User: How does a nanobody grip a surface that mixes charged side chains, exposed backbone and small nonpolar patches? The target is the protein YcaC from Pseudomonadota, and both chains are numbered sequentially, without antibody-specific numbering.

Target: MTKPYVRLDKNDAAVLLVDHQAGLLSLVRDIEPDKFKNNVLALGDLAKYFNLPTILTTSFETGPNGPLVPELKAQFPDAPYIARPGNINAWDNEDFVKAVKATGKKTVNYCRCGNRSLRGIPGAFSH

Starting nanobody: QVQLQESGGGLEQAGDSLRLSCAASGLTLSNYAMGWFRQAPGKEREFVAYISENGDSTYYTNSVKGRFTISRDNAKNTVYLQMNSLKPEDTAVYYCARNLGKLRTTNERFYDYWGQGTQVTVSS

Predicted complex (target, then binder):
């Protein structure tokens, strides 16, 4: 059921990095926050290697959730970034939906902070 | 119909300043992020500057940081680009564009309304 590492669909898909914020990272359970952050950055490196369109989004970043982790912003300086005002579910945000549709991709790798599949080290992609 | 119209372009000398305006008709700019892009002869169009829907957040391509300032006046449905310390490499057609919404991005794919452009030429 749960694999020890993340599998990124490298074919014709977008990568959605959802709510990787400093305050939310401190709440990740069953793994050290820095290790979880490093796993997300490794996933980001794979997305860049495969040239996958990537979208960044945050929830209420002016509040306790805090800003997007700066390393991730530096990794994707040109990616569309949606700072949601409070929508817990990113798909309830009209701008996020618009951004995803504008990638032109029919499938997505939805990579939310705290997601169980991101607690492992990103692994090899299928051929 | 729906239109963004740039104005204020012209011929300038290096070191001079120029202010571009982008006025919208048939569409509102409030609640939308806005961007300026430019296209030099023989080159692909490139991002210049972005401003958030309420003006609180701006971003600039590295080659214009400290020289260019993007601003907006939502009451006038207008976006501006103040260009100081102009260089010959700033020579391009400058385009104003409306973001799909409130996306912070340098990628033109996420802008859906574009002006016709205004020429800026900077001689040494």
């Amino acid at each position: 059921m749960t694999k020890p590492y993340v599998r990124l669909d490298k074919n014709d898909a977008a990568v959605l990095l959802v709510d990787h914020q400093a305050g939310l990272l401190s709440l990740v359970r069953d793994i050290e926050p820095d290790k979880f952050k490093n796993n997300v950055l490794a996933l980001g490196d794979l997305a860049k290697y495969f040239n996958l369109p990537t979208i960044l989004t945050t929830s209420f970043e002016t509040g306790p959730n805090g800003p997007l982790v700066p390393e991730l912003k530096a990794q994707f300086p040109d990616a569309p970034y949606i700072a949601r005002p409070g929508n817990i579910n990113a798909w309830d945000n009209e701008d996020f939906v618009k951004a995803v549709k504008a990638t032109g991709k029919k499938t997505v790798n939805y990579c939310r902070c705290g997601n169980r599949s991101l607690r492992g080290i990103p692994g090899a992609f299928s051929h | 119909q729906v239109q963004l119209q740039e104005s204020g372009g012209g011929l300038e000398q290096a070191g001079d300043s120029l202010r571009l305006s982008c006025a919208a008709s048939g569409l509102t700019l409030s609640n939308y992020a806005m961007g300026w892009f430019r296209q030099a002869p023989g080159k692909e169009r490139e991002f210049v500057a972005y401003i958030s829907e309420n003006g609180d957040s701006t971003y600039y391509t590295n080659s214009v940081k400290g020289r260019f300032t993007i601003s907006r006046d939502n009451a006038k449905n207008t976006v501006y680009l103040q260009m100081n310390s102009l260089k010959p490499e700033d020579t391009a057609v400058y385009y104003c564009a409306r973001n799909l919404g409130k996306l912070r991005t340098t990628n033109e794919r996420f802008y859906d309304y574009w002006g016709q452009g205004t020429q800026v030429t900077v001689s040494s």

Advisor: It has to cover the nonpolar patches while giving the polar groups partners to replace the water they lose. The starting design uses CDR3 for this. Binder L103 and F110 supply nonpolar packing, while binder R104 forms a salt bridge with target E61 and pairs backbone to backbone with target Y81. All structures and binding changes here are computed, and none is confirmed by measurement.

User: Binder R109, in CDR3, hydrogen-bonds to the backbone of target A102 and T103 and rests against T103. Would R109K compromise the hold?

Advisor: Unlikely; the hold is predicted to tighten. Lysine keeps the positive charge and the contacts with target T103, but gives up the bond to A102. Its slimmer tip may fit more easily, though the contacts don't explain the gain. This variant becomes the parent.

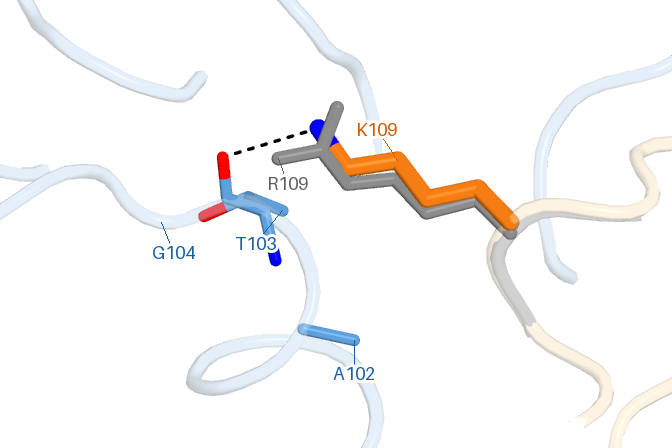
R109K near target A102, T103 and G104, with the old side chain gray, the new one orange and target residues blue. Dashes in these pictures mark polar contacts in a single prediction; the text follows the consensus of the predictions, so the two can differ.

User: Binder G101, also in CDR3, only grazes target D95 and K98. Does G101A make binding stronger or weaker?

Advisor: Weaker, in the prediction. The new methyl group packs against both residues, but binder L100 loses its backbone hydrogen bond to target K98, binder K109 stops packing on target T103, and binder F110 leaves target A99. The methyl may nudge the loop out of place with no polar bond to compensate. The parent stays.

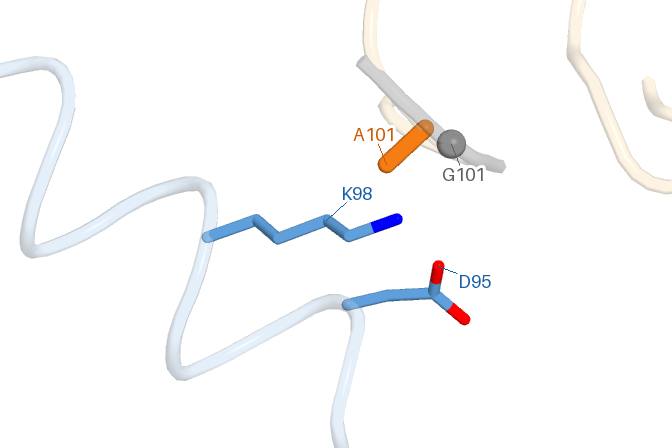
G101A beside target D95 and K98.

User: With G101L at that same lightly touching position, is binding tightened or loosened?

Advisor: Greatly loosened, by the look of the model, which finds no reliable placement for the binder. There are no new contacts to read, but a bulky hydrocarbon probably suits this close, charged spot poorly. Leucine is not kept.

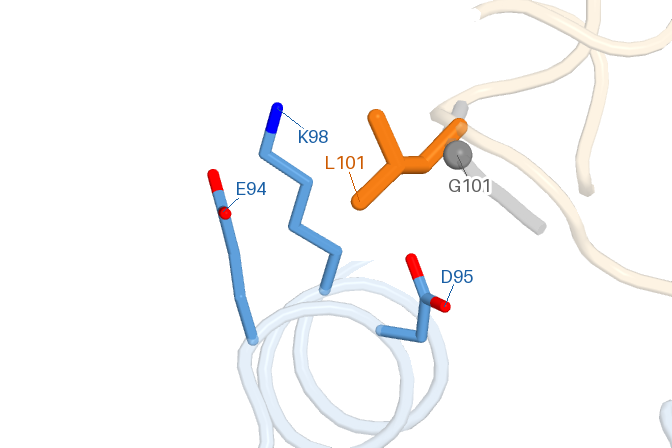
G101L with target E94, D95 and K98.

User: G101S/L103Y changes that glycine along with binder L103, which lies against target P80, I82, D95 and A99. Is binding gained or reduced?

Advisor: Gained, as computed. Binder S101 hydrogen-bonds to target D95, and binder Y103 keeps the leucine's packing partners while bonding to the D95 backbone. Elsewhere, binder Y59 settles against target K73 and P77, and binder T106 pairs with the P77 backbone. The backbone bond from binder L100 to target K98 goes, as do binder K102's bond and packing with D95.

The new hydroxyls plausibly serve D95 better, but this variant alone cannot divide the credit. Both mutations join R109K in the parent.

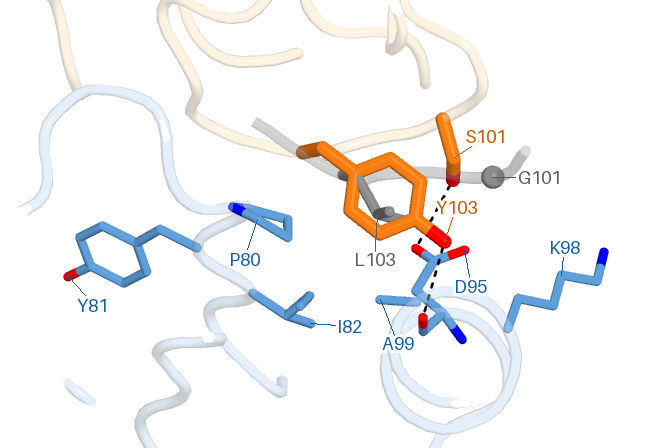
G101S/L103Y among target P80, Y81, I82, D95, K98 and A99.

User: Binder T58, in CDR2, has no lasting contact with the target. Does T58L improve affinity?

Advisor: No, predicted affinity drops sharply, and no convincing bound arrangement emerges. Contacts don't explain this. Threonine suits a strand, so it may help position neighboring binder Y59. T58 stays.

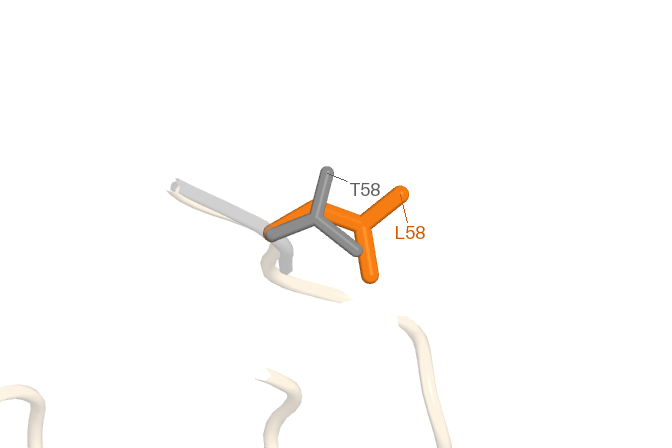
T58L laid onto the parent's pose, with no target residue near enough to draw.

User: In this parent, neither N99 nor K109 of the binder's CDR3 touches the target steadily. Would N99S/K109R compromise the hold?

Advisor: Yes, it is predicted to compromise it severely. The binder has no dependable docking position. One mutation shortens a polar side chain at the start of the loop and the other restores the original arginine, and either could be responsible. Neither is carried forward.

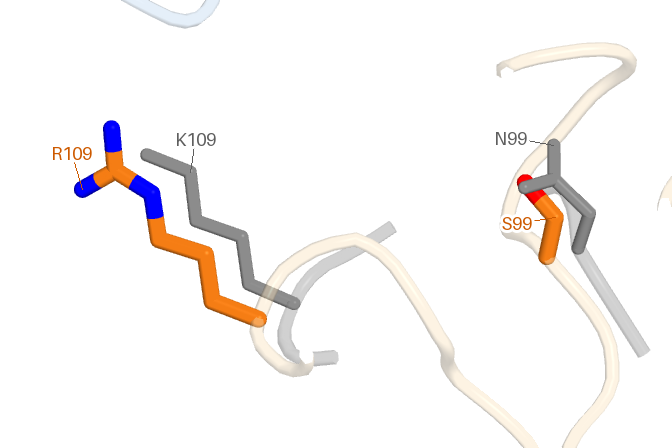
N99S/K109R, with no target residue within drawing range.

User: Binder K102 now only brushes target Y81 and D95. Stronger or weaker with K102S?

Advisor: Much weaker, according to the model, with no trustworthy pose. Such faint contacts hardly account for that. The lysine's charge may complement acidic D95 from a distance, or its long chain may support the loop. The parent keeps K102.

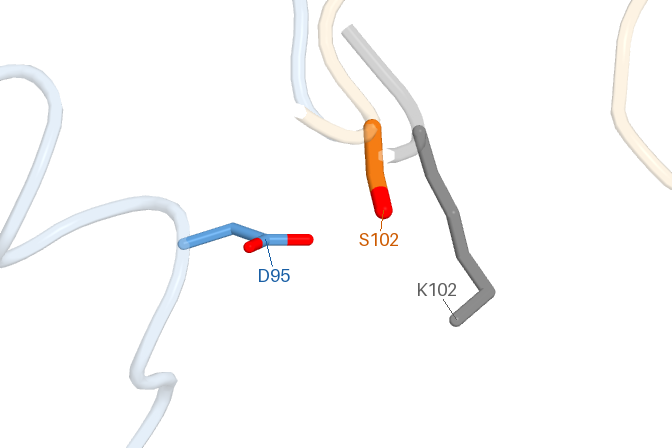
K102S laid onto the parent's pose, near target D95.

User: Binder E53, in CDR2, makes no regular target contact. Does E53W tighten or loosen binding?

Advisor: The prediction loosens it considerably. The binder sits differently, and the tryptophan finds no steady partner on the target. Trading a charge for a large ring may disturb the binder's own loops, although the contacts cannot show that. E53 is retained.

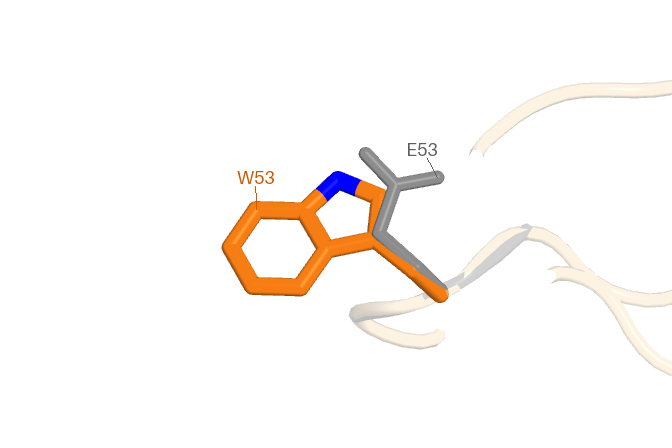
E53W with the old binder laid onto the new pose and no target residue close enough to show.

User: Take N99S alone, at the binder position that has no steady target contact. Is binding gained or reduced?

Advisor: Greatly reduced, as modelled. Serine makes no steady contact either, and the only addition is a hydrogen bond from binder Y103 to the backbone of target A99. The interface doesn't explain the loss; the asparagine's amide may brace CDR3 from within. N99S could therefore account for the earlier double mutant's result by itself, and it is left out.

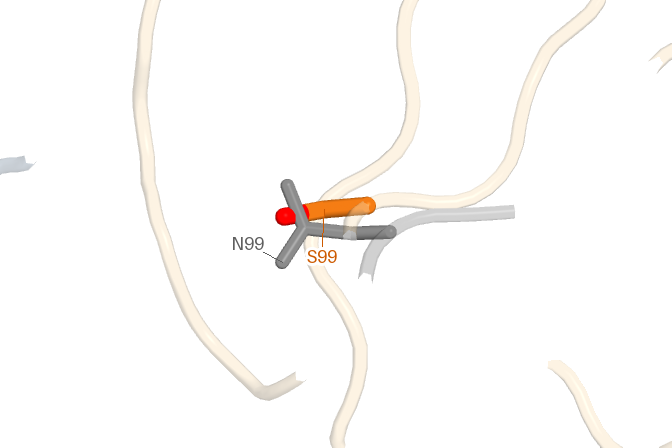
N99S, with no target residue near enough to draw.

User: Binder S101 hydrogen-bonds to target D95. Does S101V improve affinity?

Advisor: No, expected affinity falls steeply, and the model cannot place the binder with confidence. Valine has no hydroxyl and branches right beside the backbone. Together with alanine and leucine, it suggests that hydrocarbon next to this aspartate takes up room without satisfying the charge. Serine stays.

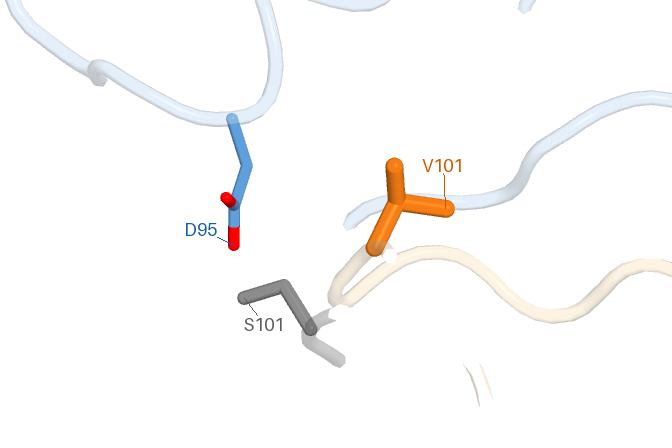
S101V laid onto the parent's pose, beside target D95.

User: Binder Y50, in CDR2, just skims target K73. Would Y50W compromise the hold?

Advisor: Yes, the computed hold is far poorer. The binder takes another pose, and the tryptophan has no consistent target contact. The larger ring may crowd neighboring binder residues, since losing so light a touch seems too little to explain it. The parent is unchanged.

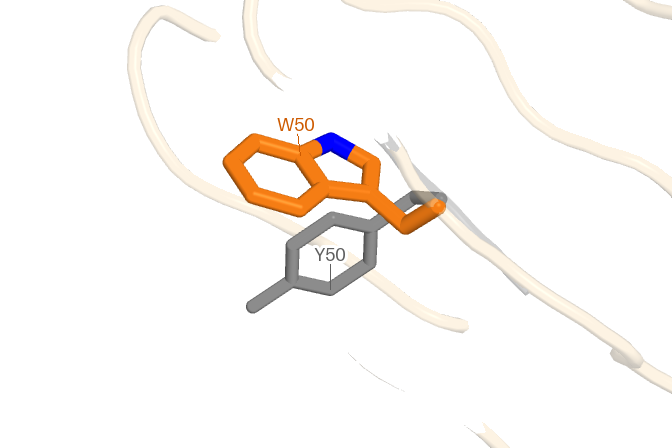
Y50W with the old binder laid onto the new pose and no target residue within drawing range.

User: E53W/K109R combines mutations at binder positions that both lack steady target contact in the parent. Stronger or weaker?

Advisor: Far weaker, the prediction says. In an altered pose, binder R109 packs against target A102 and bonds to its backbone, while W53 still has no steady partner. E53W alone already brings a large predicted loss, so the arginine cannot be singled out, but it offers no rescue. Both are set aside.

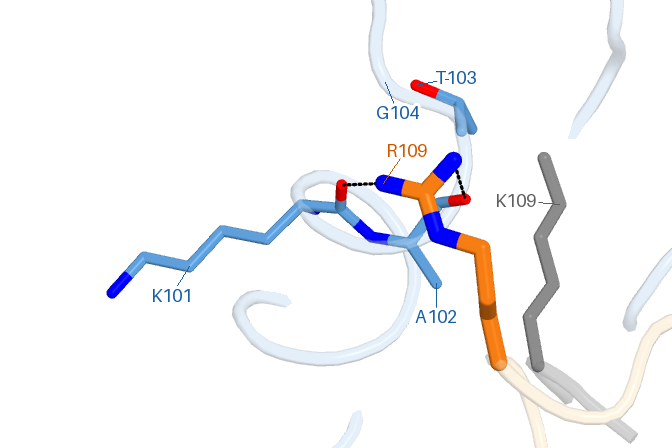
The K109R mutation near target K101, A102, T103 and G104, with the old binder laid onto the new pose.

User: S101G returns glycine to the binder position that bonds to target D95. Tightened or loosened?

Advisor: Loosened, by the look of the prediction. Glycine makes no steady target contact. Because binder Y103 is still present, this isolates the serine's contribution, which probably comes from its hydrogen bond, though it may also steady the loop. S101 remains.

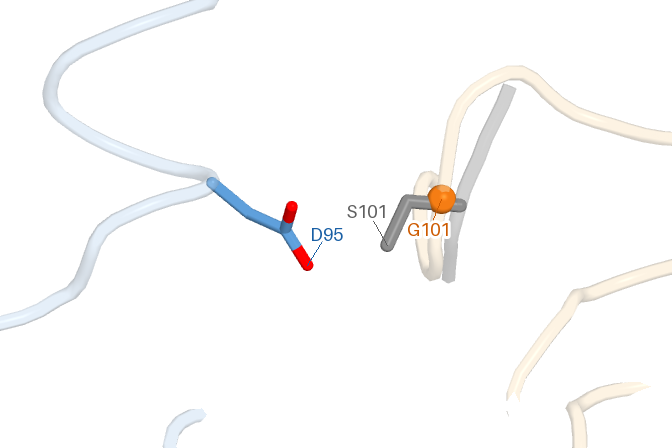
S101G beside target D95.

User: Binder Y103 covers target P80, I82, D95 and A99 and bonds to the D95 backbone. Is binding gained or reduced with Y103I?

Advisor: Heavily reduced, as computed. Isoleucine still packs on P80, I82 and A99 but loses D95 altogether. Binder Y59 leaves target K73 and P77, and binder T106 loses its backbone pairing with P77. In exchange, binder K102 packs on target D95, binder T105 packs on target P80, and binder T106 bonds to target D78.

This resembles the arrangement seen with leucine, suggesting that tyrosine's reach and hydroxyl help set how the whole binder sits. The parent keeps Y103.

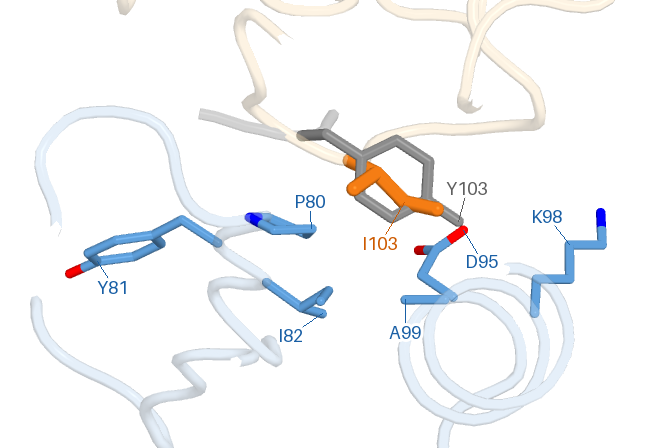
Y103I among target P80, Y81, I82, D95, K98 and A99.

User: Binder T105, in CDR3, hydrogen-bonds to the backbone of target D78. Does T105V improve affinity?

Advisor: No, predicted affinity drops a long way. The pose changes, and valine has no lasting target contact. Valine is nearly threonine's shape with a methyl in place of the hydroxyl, so the missing hydrogen bond is the likely cause. T105 stays.

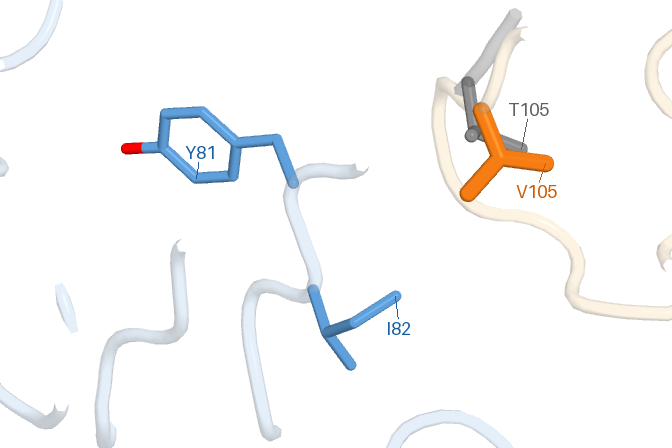
T105V near target Y81 and I82, with the old binder laid onto the new pose.

User: Which design comes out best overall, and what does this target want from a binder?

Advisor: The best carries G101S/L103Y/R109K. It is predicted to bind far better than the start, though its modelled interface is only moderately certain.

Final design: QVQLQESGGGLEQAGDSLRLSCAASGLTLSNYAMGWFRQAPGKEREFVAYISENGDSTYYTNSVKGRFTISRDNAKNTVYLQMNSLKPEDTAVYYCARNLSKYRTTNEKFYDYWGQGTQVTVSS

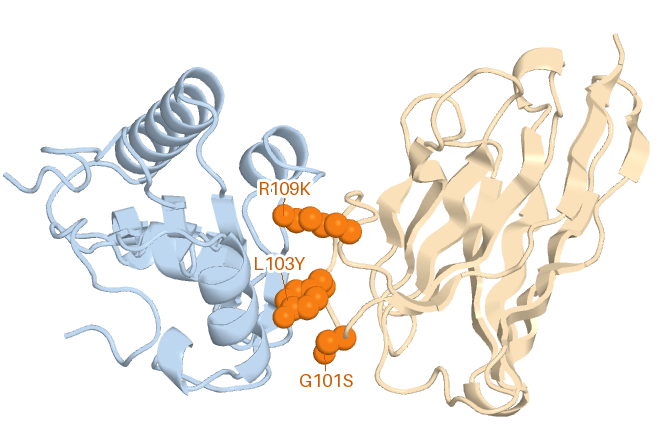
The final complex, with the target pale blue, the binder pale orange and side chains that differ from the start as orange spheres.

The predictions favor a CDR3 that combines compact packing with well-placed hydroxyls. Binder position 101 does best with a small hydrogen-bonding side chain for target D95. Position 103 favors tyrosine, which covers target P80, I82 and A99 and reaches the D95 backbone. Position 105 favors threonine, bonded to the backbone of target D78.

Binder R104 pairs with target E61 and Y81, binder T106 and N107 engage the target's P77–D78 loop, binder F110 rests on target P80, and binder Y59 lies against target K73 and P77. None of these binder residues is varied, so their roles rest on the modelled structure alone.

The predictions argue against nonpolar side chains at binder 101, isoleucine at 103, valine at 105 and tryptophan at 50 or 53. They also favor keeping binder T58, N99, K102 and K109, so a residue with little target contact should not be assumed free to change.